Q: The target is a class I SAM-dependent methyltransferase from Actinomycetes.

Target sequence: MPLTRDGTGPSCCLPGVGRFLAVLAAGCVGGMIGEMGTGVGVGAAWMASAMPADCRLVTVEMDPVRVTAARRVLADESRVEVVQGDSFDELARRAPFDLLFVDGGPSDQVVDLVRIGGRLVFDDVTPVAALPADSPFRTNDPKRDFFLADPRLVATEVVLPDLRNSLMVGTRVQ

Starting binder: EDEEEEEEAKELRIEIKFLFEFLRELGGDDDEVEELIKEFKKSDDLNPDELEEILVKLAKKLFELLRKQRGR

The predicted pose of the binder on its target:
């Protein structure tokens, strides 16, 4: 349940998110990275810039205008494929992933796309301390609850330096 | 003029601001980037297509900078 009100930008890759993804991407030796929701390619740019030479990245976008934009941004990087289509369907054809970044709505099926030992990252979560006192998300945030409770994941919330945005990060263990 | 176009433009403006922050933090705000930011700041009537073009140019500059720092 992604909401623009929970402190993240609409479709943009926040400064802390890009850096965090780059850290994880750098460890994907000989691996496959996936992204649900390309936008204009900022997230993919961060990950591709840091990923090892033998790593490949697949990013999927439904909007053909955004696909065209992202391909212009990423044109000089042959290890990156921008795919137009349904994110789950297209990524499932290329699974498993060593790192999967999701910036859209949660789906418990995305864990199955990540290799055992691989990483799943969700953004667009607001840390409790940054939420209004009467926000229902203080106790009932579907993204946070899913990541912290799913037995397939060893997971945590990582509060970004702006103290207003969080990532949910998990390692698939089963 | 419709609410959908105005909402899209608002979202694109937010993205452009964040991308500019990335570029400034990485030391990549050269003359071309400065001209794009001036264009962005001077006009309140840029439509979503114009804003997206600015965003794409900034994103390309970001990717170029990131690759350069990695020796690619």
């Amino acid at each position: 349940m992604p909401l623009t009100r929970d402190g993240t930008g609409p479709s943009c890759c926040l400064p802390g998110v890009g850096r965090f993804l780059a850290v994880l991407a750098a460890g994907c030796v000989g691996g496959m990275i996936g992204e649900m929701g390309t936008g204009v390619g900022v997230g993919a740019a961060w990950m591709a810039s840091a990923m090892p030479a033998d790593c490949r990245l697949v990013t999927v976008e439904m909007d053909p205008v955004r696909v065209t934009a992202a391909r212009r941004v990423l044109a000089d990087e042959s290890r990156v494929e921008v795919v137009q289509g349904d994110s789950f369907d297209e990524l499932a054809r290329r699974a498993p992933f060593d790192l999967l970044f999701v910036d859209g709505g949660p789906s418990d099926q995305v864990v199955d796309l990540v290799r055992i030992g691989g990483r799943l990252v969700f953004d667009d979560v607001t840390p409790v301390a940054a939420l209004p006192a009467d926000s229902p998300f203080r106790t009932n945030d579907p993204k946070r609850d899913f990541f912290l409770a799913d037995p397939r994941l060893v997971a945590t919330e990582v509060v970004l330096p702006d103290l207003r945005n969080s990532l949910m990060v998990g390692t698939r263990v089963q | 003029e419709d609410e959908e176009e105005e909402e899209e433009a608002k979202e694109l403006r937010i993205e452009i601001k964040f991308l500019f922050e990335f570029l400034r933090e990485l030391g990549g705000d050269d003359d071309e980037v400065e001209e794009l930011i001036k264009e962005f700041k001077k006009s309140d009537d840029l439509n979503p297509d114009e804003l997206e073009e600015i965003l794409v140019k900034l994103a390309k500059k970001l990717f170029e900078l990131l690759r350069k720092q990695r020796g690619r």

A: All structures and binding effects here are computed rather than measured, and may be mistaken.

Q: Does binding survive F18I/V56T intact?

A: Yes, it is predicted to, and the starting design remains the incumbent. On the binder's first helix, position 18 trades the target's Leu14 for Pro10. On its third helix, Thr56, similar in shape to valine, still rests against the target's Ala69 and Arg72.

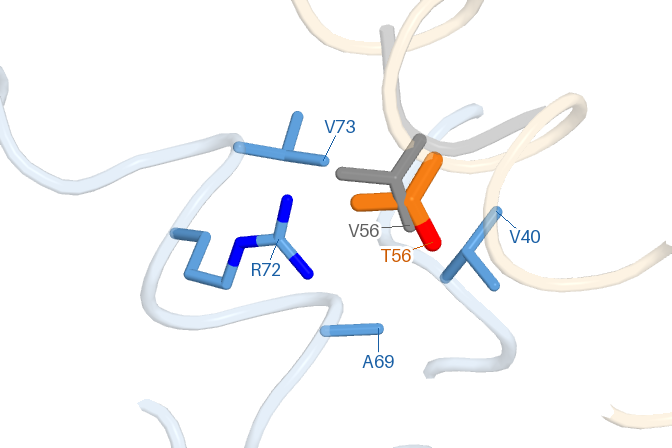
V56T near target Ala69 and Arg72, with the old side chain gray, the new orange and target residues blue. These views use one predicted model apiece and draw its polar contacts as dashes; some don't hold up in repeat predictions, and the text doesn't count them.

Q: Predict the consequence of E15D for target engagement.

A: Probably no change, so the incumbent stays. The shorter Asp15 loses the salt bridge to target Arg66, as does binder Glu52. It still hydrogen-bonds to target Ser11 and adds contacts with that residue's backbone and Pro10, which may compensate.

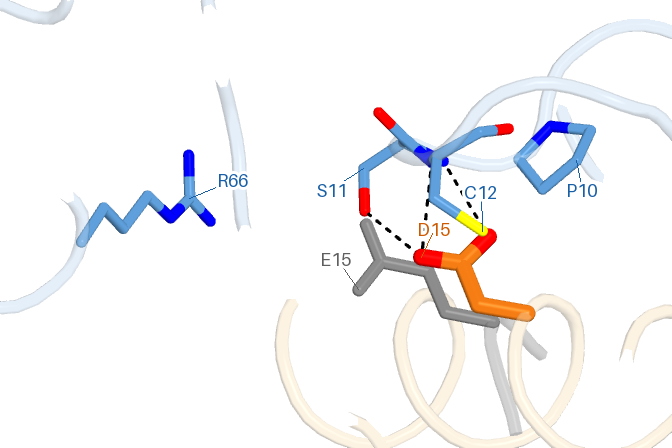
E15D with target Pro10, Ser11, Cys12 and Arg66.

Q: True or false: relative to the incumbent, E52Y/E53Y/V56D/F63V would favor binding.

A: False; predicted binding is far worse, with no reliable pose to inspect. The substitutions remove acids that paired with target Arg66 and Arg72, put a charge beside its Ala69, and shrink the binder's extensively packed Phe63. Their effects cannot be separated.

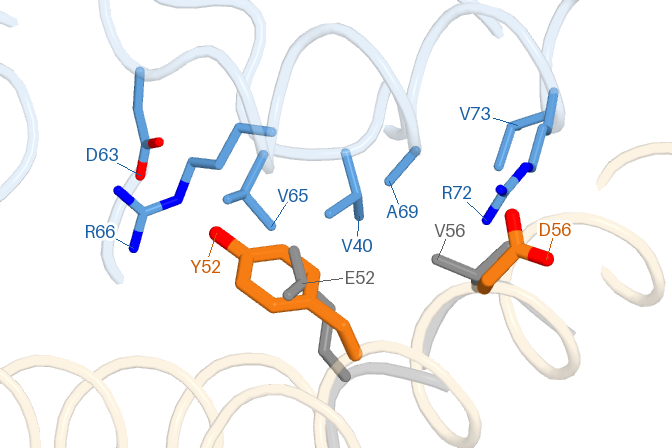
E52Y and V56D with target Val40, Arg66, Ala69 and Arg72.

Q: I'm worried L19F/E53W/V56Q/F63S might wreck binding. Should I be?

A: Yes, it is predicted to worsen sharply. Binder Phe63 lay against target Ala45, Ala48, Ser49, Leu74 and Glu77, whereas serine only grazes Ala45 and Val73, plausibly leaving that patch unfilled. Trp53 also gives up the salt bridge to target Arg72. Phe19 still meets target Val42, and Gln56 meets Val40 and Ala69.

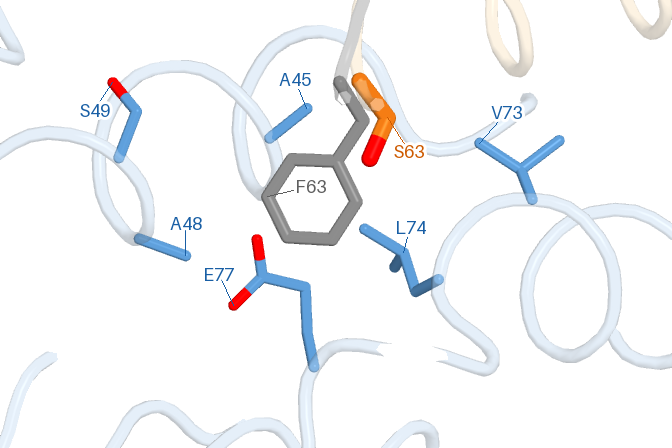
F63S with target Ala45, Ala48, Ser49 and Leu74.

Q: Is the L12Y mutant predicted to bind less well than the incumbent?

A: No, comparable binding is predicted, and it is not adopted. Leu12 hardly reached target Arg66, while tyrosine packs against it and forms a hydrogen bond. Binder Arg67 loses its salt bridge to target Asp76, perhaps offsetting that.

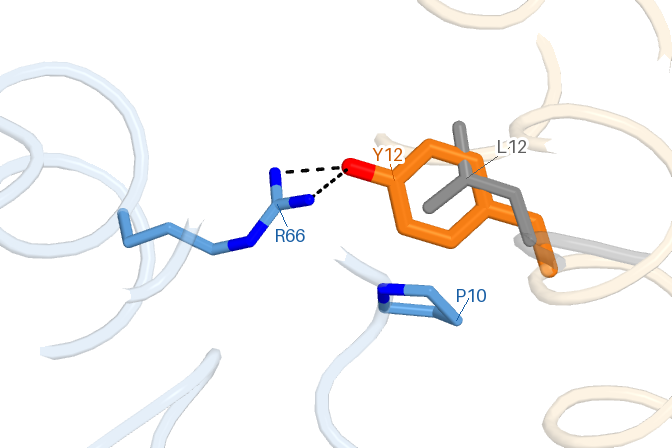
L12Y with target Pro10 and Arg66.

Q: Is binding preserved with E15D/V56H/F63V/R67Y?

A: No, it is predicted to weaken. Val63 reaches only the target's Ala45 and Val73, and His56 makes just glancing contact. Tyr67 replaces the salt bridge to target Asp76 with a hydrogen bond to Glu77. E15D was tolerated alone, so suspicion falls on the other three.

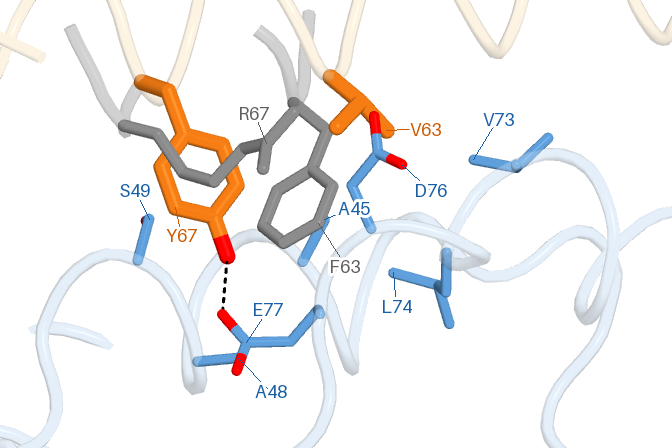
F63V and R67Y with target Ala45, Ser49, Val73, Asp76 and Glu77.

Q: What should L12E/E15R/E21Q/E52L do to predicted engagement?

A: Probably little, leaving the incumbent in place. Positions 15 and 52 both lose their salt bridges to target Arg66, suggesting these are dispensable. Arg15 holds on to target Cys12, Glu12 and Leu52 only brush the surface, and position 21 still has no lasting contact.

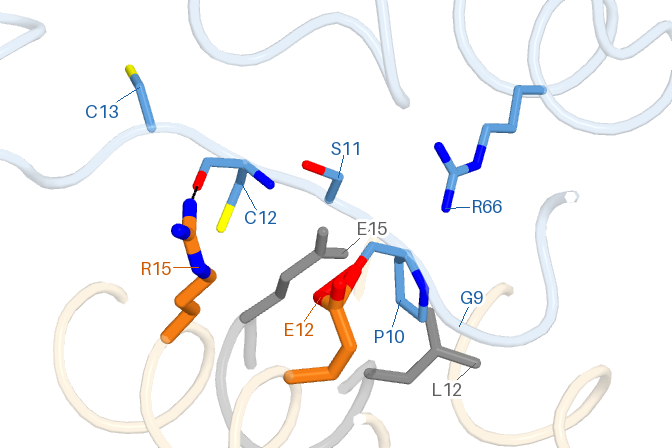
E15R and L12E with target Pro10, Ser11, Cys12 and Arg66.

Q: True or false: L19K/R72E would favor binding.

A: False; it is predicted to disfavor it strongly. Lys19 still touches target Val42, but placing a charge against that nonpolar side chain is likely costly. The binder's terminal residue 72 makes no steady contact either way, though its charge reversal could contribute.

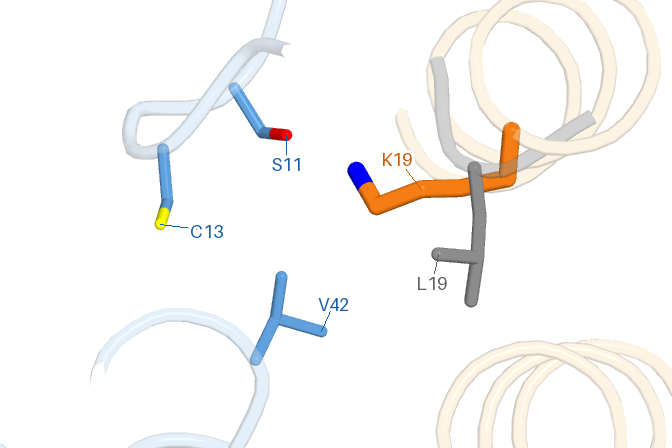
L19K with target Ser11, Cys13 and Val42.

Q: Should I worry about F22A/E52F?

A: No, it is predicted to enhance binding, and it becomes the incumbent. Phe52 exchanges a salt bridge to target Arg66 for packing across Val40, Val65, Arg66 and Ala69, a largely nonpolar surface that suits a ring. Ala22 keeps target Pro15 but lets go of Trp46. The new packing is the likelier cause, though neither substitution appears alone.

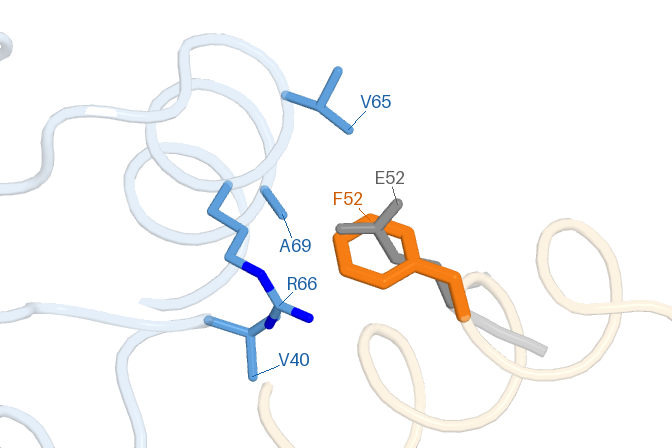
E52F with target Val40, Val65, Arg66 and Ala69.

Q: Is F18L/F52E/E53K/V56L expected to bind less well than the incumbent?

A: Yes, much weaker binding is expected. Glu52 surrenders the ring's packing, and Lys53 cannot pair with the similarly charged target Arg72. Leu18 keeps target Leu14 but loses Pro10 and Pro15. Leu56 adds contact with target Arg72, apparently too little to compensate.

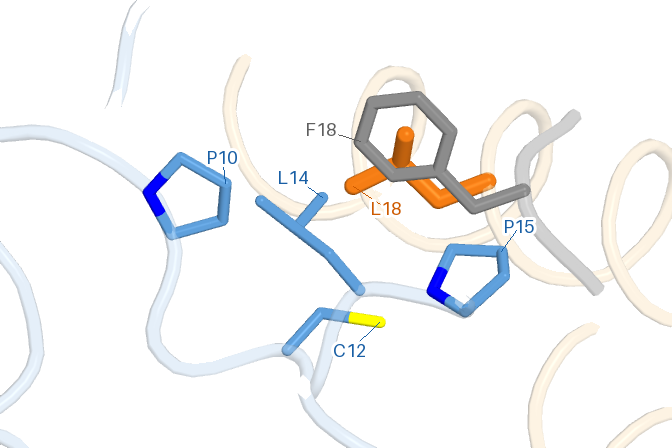
F18L with target Pro10, Leu14 and Pro15.

Q: Does binding come through A59L intact?

A: No, it weakens greatly in the prediction. Ala59, on the third helix, sits against target Val73. Leucine also reaches Val40, but binder Phe52 loses that residue, while binder Leu19 and Ala22 lose target Val42 and Pro15. The extra bulk seems to prop its neighbors away.

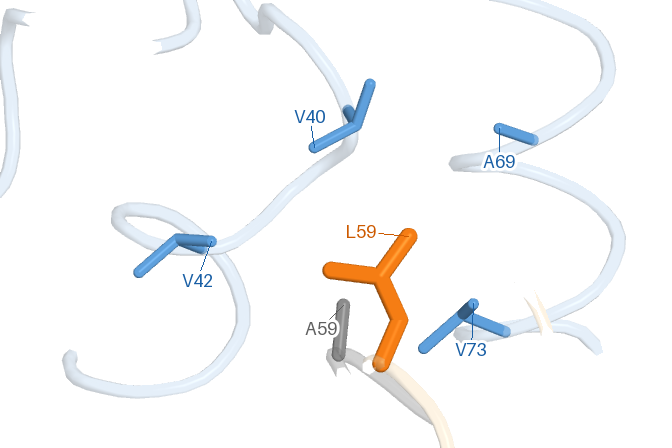
A59L with target Val40, Val42 and Val73.

Q: Predict the effect of E11Q/F52I/A59M/L66N.

A: Weaker engagement is predicted, in a shifted pose. Ile52 covers only target Ala69 and Arg72, and Asn66 hydrogen-bonds to target Ser49 but abandons Trp46. Gln11 gains hydrogen bonds to target Ser11 and Arg66. Met59 reaches target Val42 and Ala45 as binder Leu19 loses Val42, again suggesting crowding.

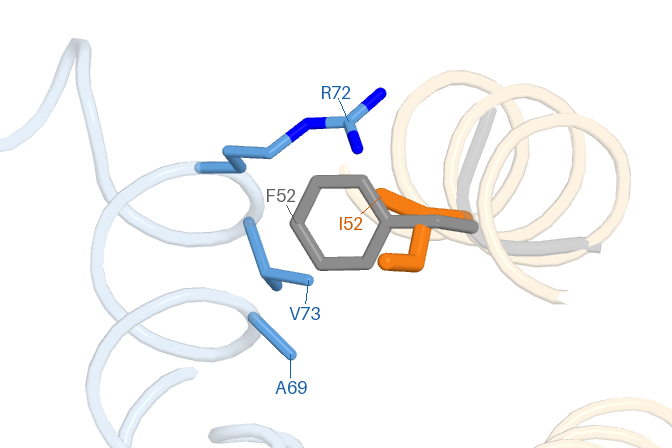
F52I with target Ala69, Arg72 and Val73, the old binder overlaid on the new pose.

Q: True or false: E21R would favor binding.

A: False; binding is predicted to be unaffected, so the incumbent stands. Either side chain only skims target Pro15, which may be why the charge matters little.

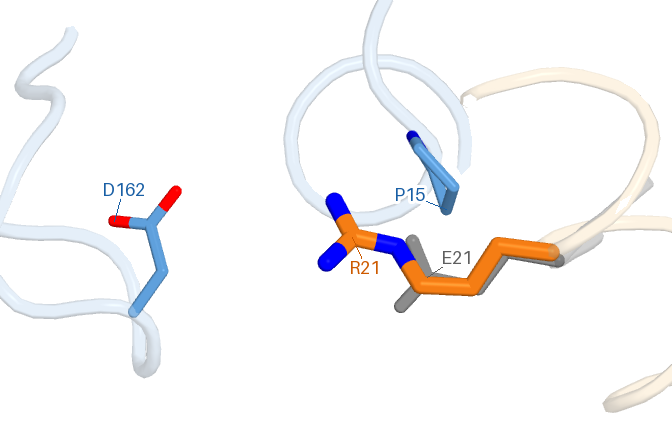
E21R with target Pro15 and Asp162.

Q: Might E11N/F18N/V56T/R67K ruin binding?

A: No, the prediction leaves binding about level, and the incumbent is kept. Asn18 retains only target Leu14, Lys67 loses the salt bridge to target Asp76, and Thr56 stays on Ala69. In possible compensation, Asn11 picks up target Pro10 and binder Glu15 pairs with target Arg66.

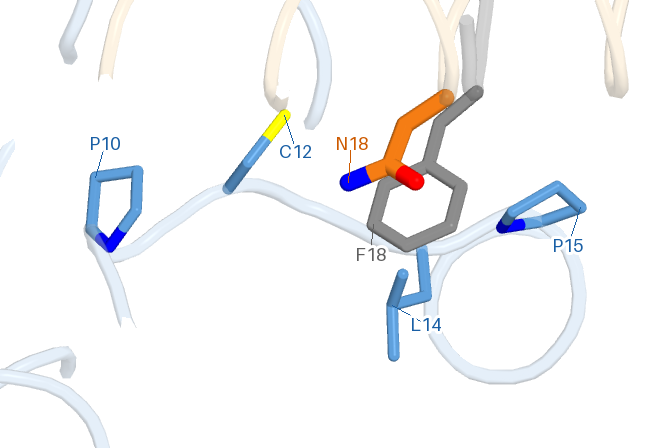
F18N with target Pro10, Leu14 and Pro15.

Q: Is weaker binding predicted for L62A/L66K?

A: Yes, far weaker binding is predicted. Both leucines lay against target Trp46. Ala62 no longer reaches it, and Lys66 keeps the contact but brings a charge to a hydrophobic spot. Binder Phe63 also loses target Ala48 and Val73, so this end of the helix may sit less snugly.

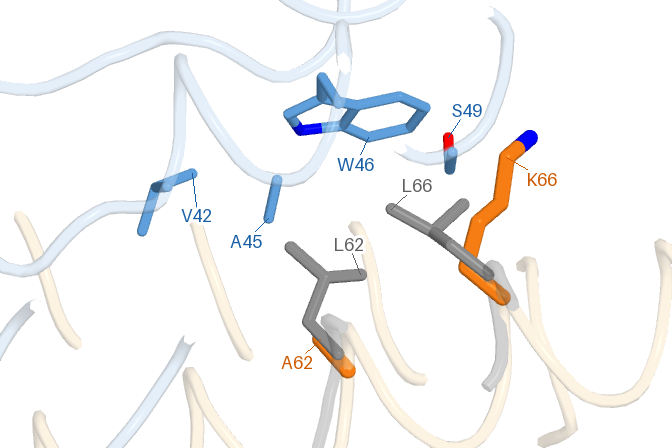
L66K and L62A with target Ala45, Trp46 and Ser49.

Q: Does binding withstand E21M/A22F/L66F/R67E?

A: No, predicted binding falls steeply and the pose moves. Glu67 sets a negative charge beside target Asp76, where arginine formed a salt bridge. Phe22 and Phe66 both press on target Trp46 and may crowd it, while Met21 still just skims Pro15. Repulsion and bulk are both plausible causes.

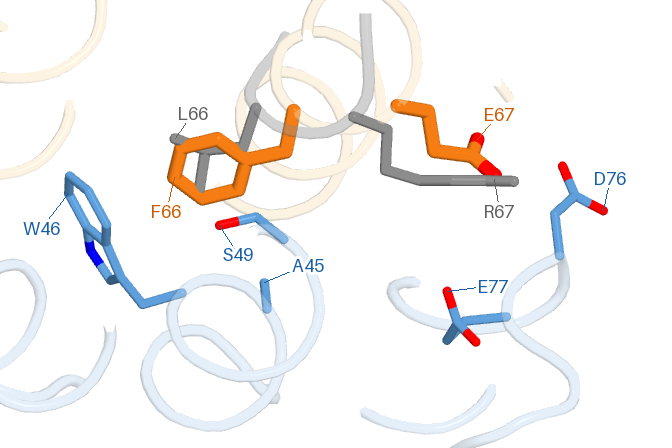
L66F and R67E with target Trp46, Ser49 and Asp76.

Q: What does E34I mean for engagement?

A: Stronger engagement is predicted, making this mutant the incumbent. Position 34, on the binder's second helix, has no steady target contact before or after. Binder Glu15 gains a touch on target Pro10, but the contacts do not really explain the improvement.

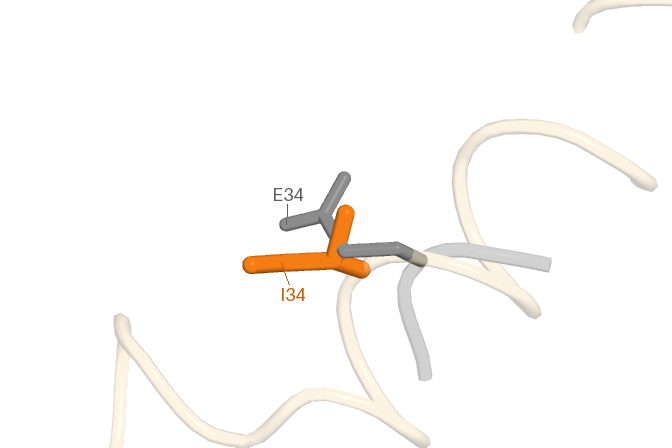
E34I, with no target residue near enough to draw.

Q: True or false: F18I/L19V/F20L/E25Q would favor binding.

A: True, by prediction, and it becomes the incumbent. Where Phe18 met only target Leu14, Ile18 nestles against Pro10, Cys12 and Leu14. Val19 sits more lightly on target Val42, Leu20 stays off the interface, and Gln25 turns a salt bridge with target Arg19 into a hydrogen bond. Closer packing on the target's loop may help, but F18I brought no gain alongside V56T, so it cannot take sole credit.

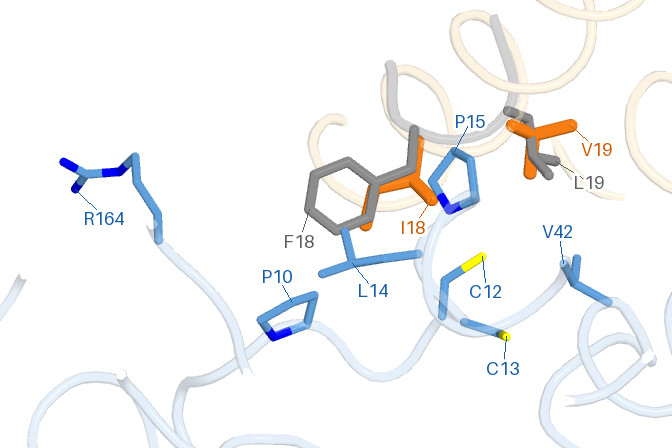
F18I and L19V with target Pro10, Cys12, Leu14 and Val42.

Q: Which design is best overall?

A: That mutant, which carries F18I/L19V/F20L/F22A/E25Q/E34I/E52F and is predicted to bind far better than the start, with a confidently modelled interface.

Final binder: EDEEEEEEAKELRIEIKIVLEALRQLGGDDDEVIELIKEFKKSDDLNPDELFEILVKLAKKLFELLRKQRGR

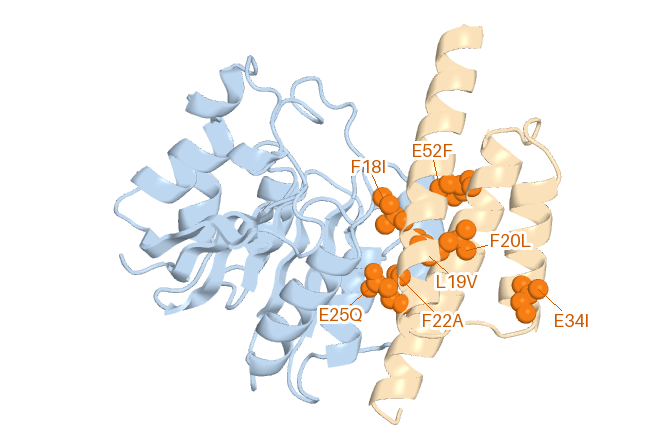
The final complex, with the target pale blue, the binder pale orange and side chains that differ from the start as orange spheres.

Q: What does this target want from a binder?

A: The predictions favor a closely fitted, mostly nonpolar third helix. It carries Phe52 over the target's Val40, Val65 and Ala69, a small Ala59 against Val73, Phe63 on the patch around Ala45 and Leu74, and Leu66 beside Trp46. Valine or threonine suits position 56. Around these, binder Glu53 and Arg67 complement target Arg72 and Asp76, although the latter salt bridge can be spared.

On the first helix, they favor modest nonpolar side chains at 18, 19 and 22, facing the target's loop from Pro10 to Leu14, its Val42 and its Pro15. Positions 12, 15 and 21 are forgiving.

The clearest thing to avoid is bulk at 59. Mutants with several substitutions also argue against shrinking 63, putting lysine at 19 or 66, and setting like charges opposite target Arg72 or Asp76.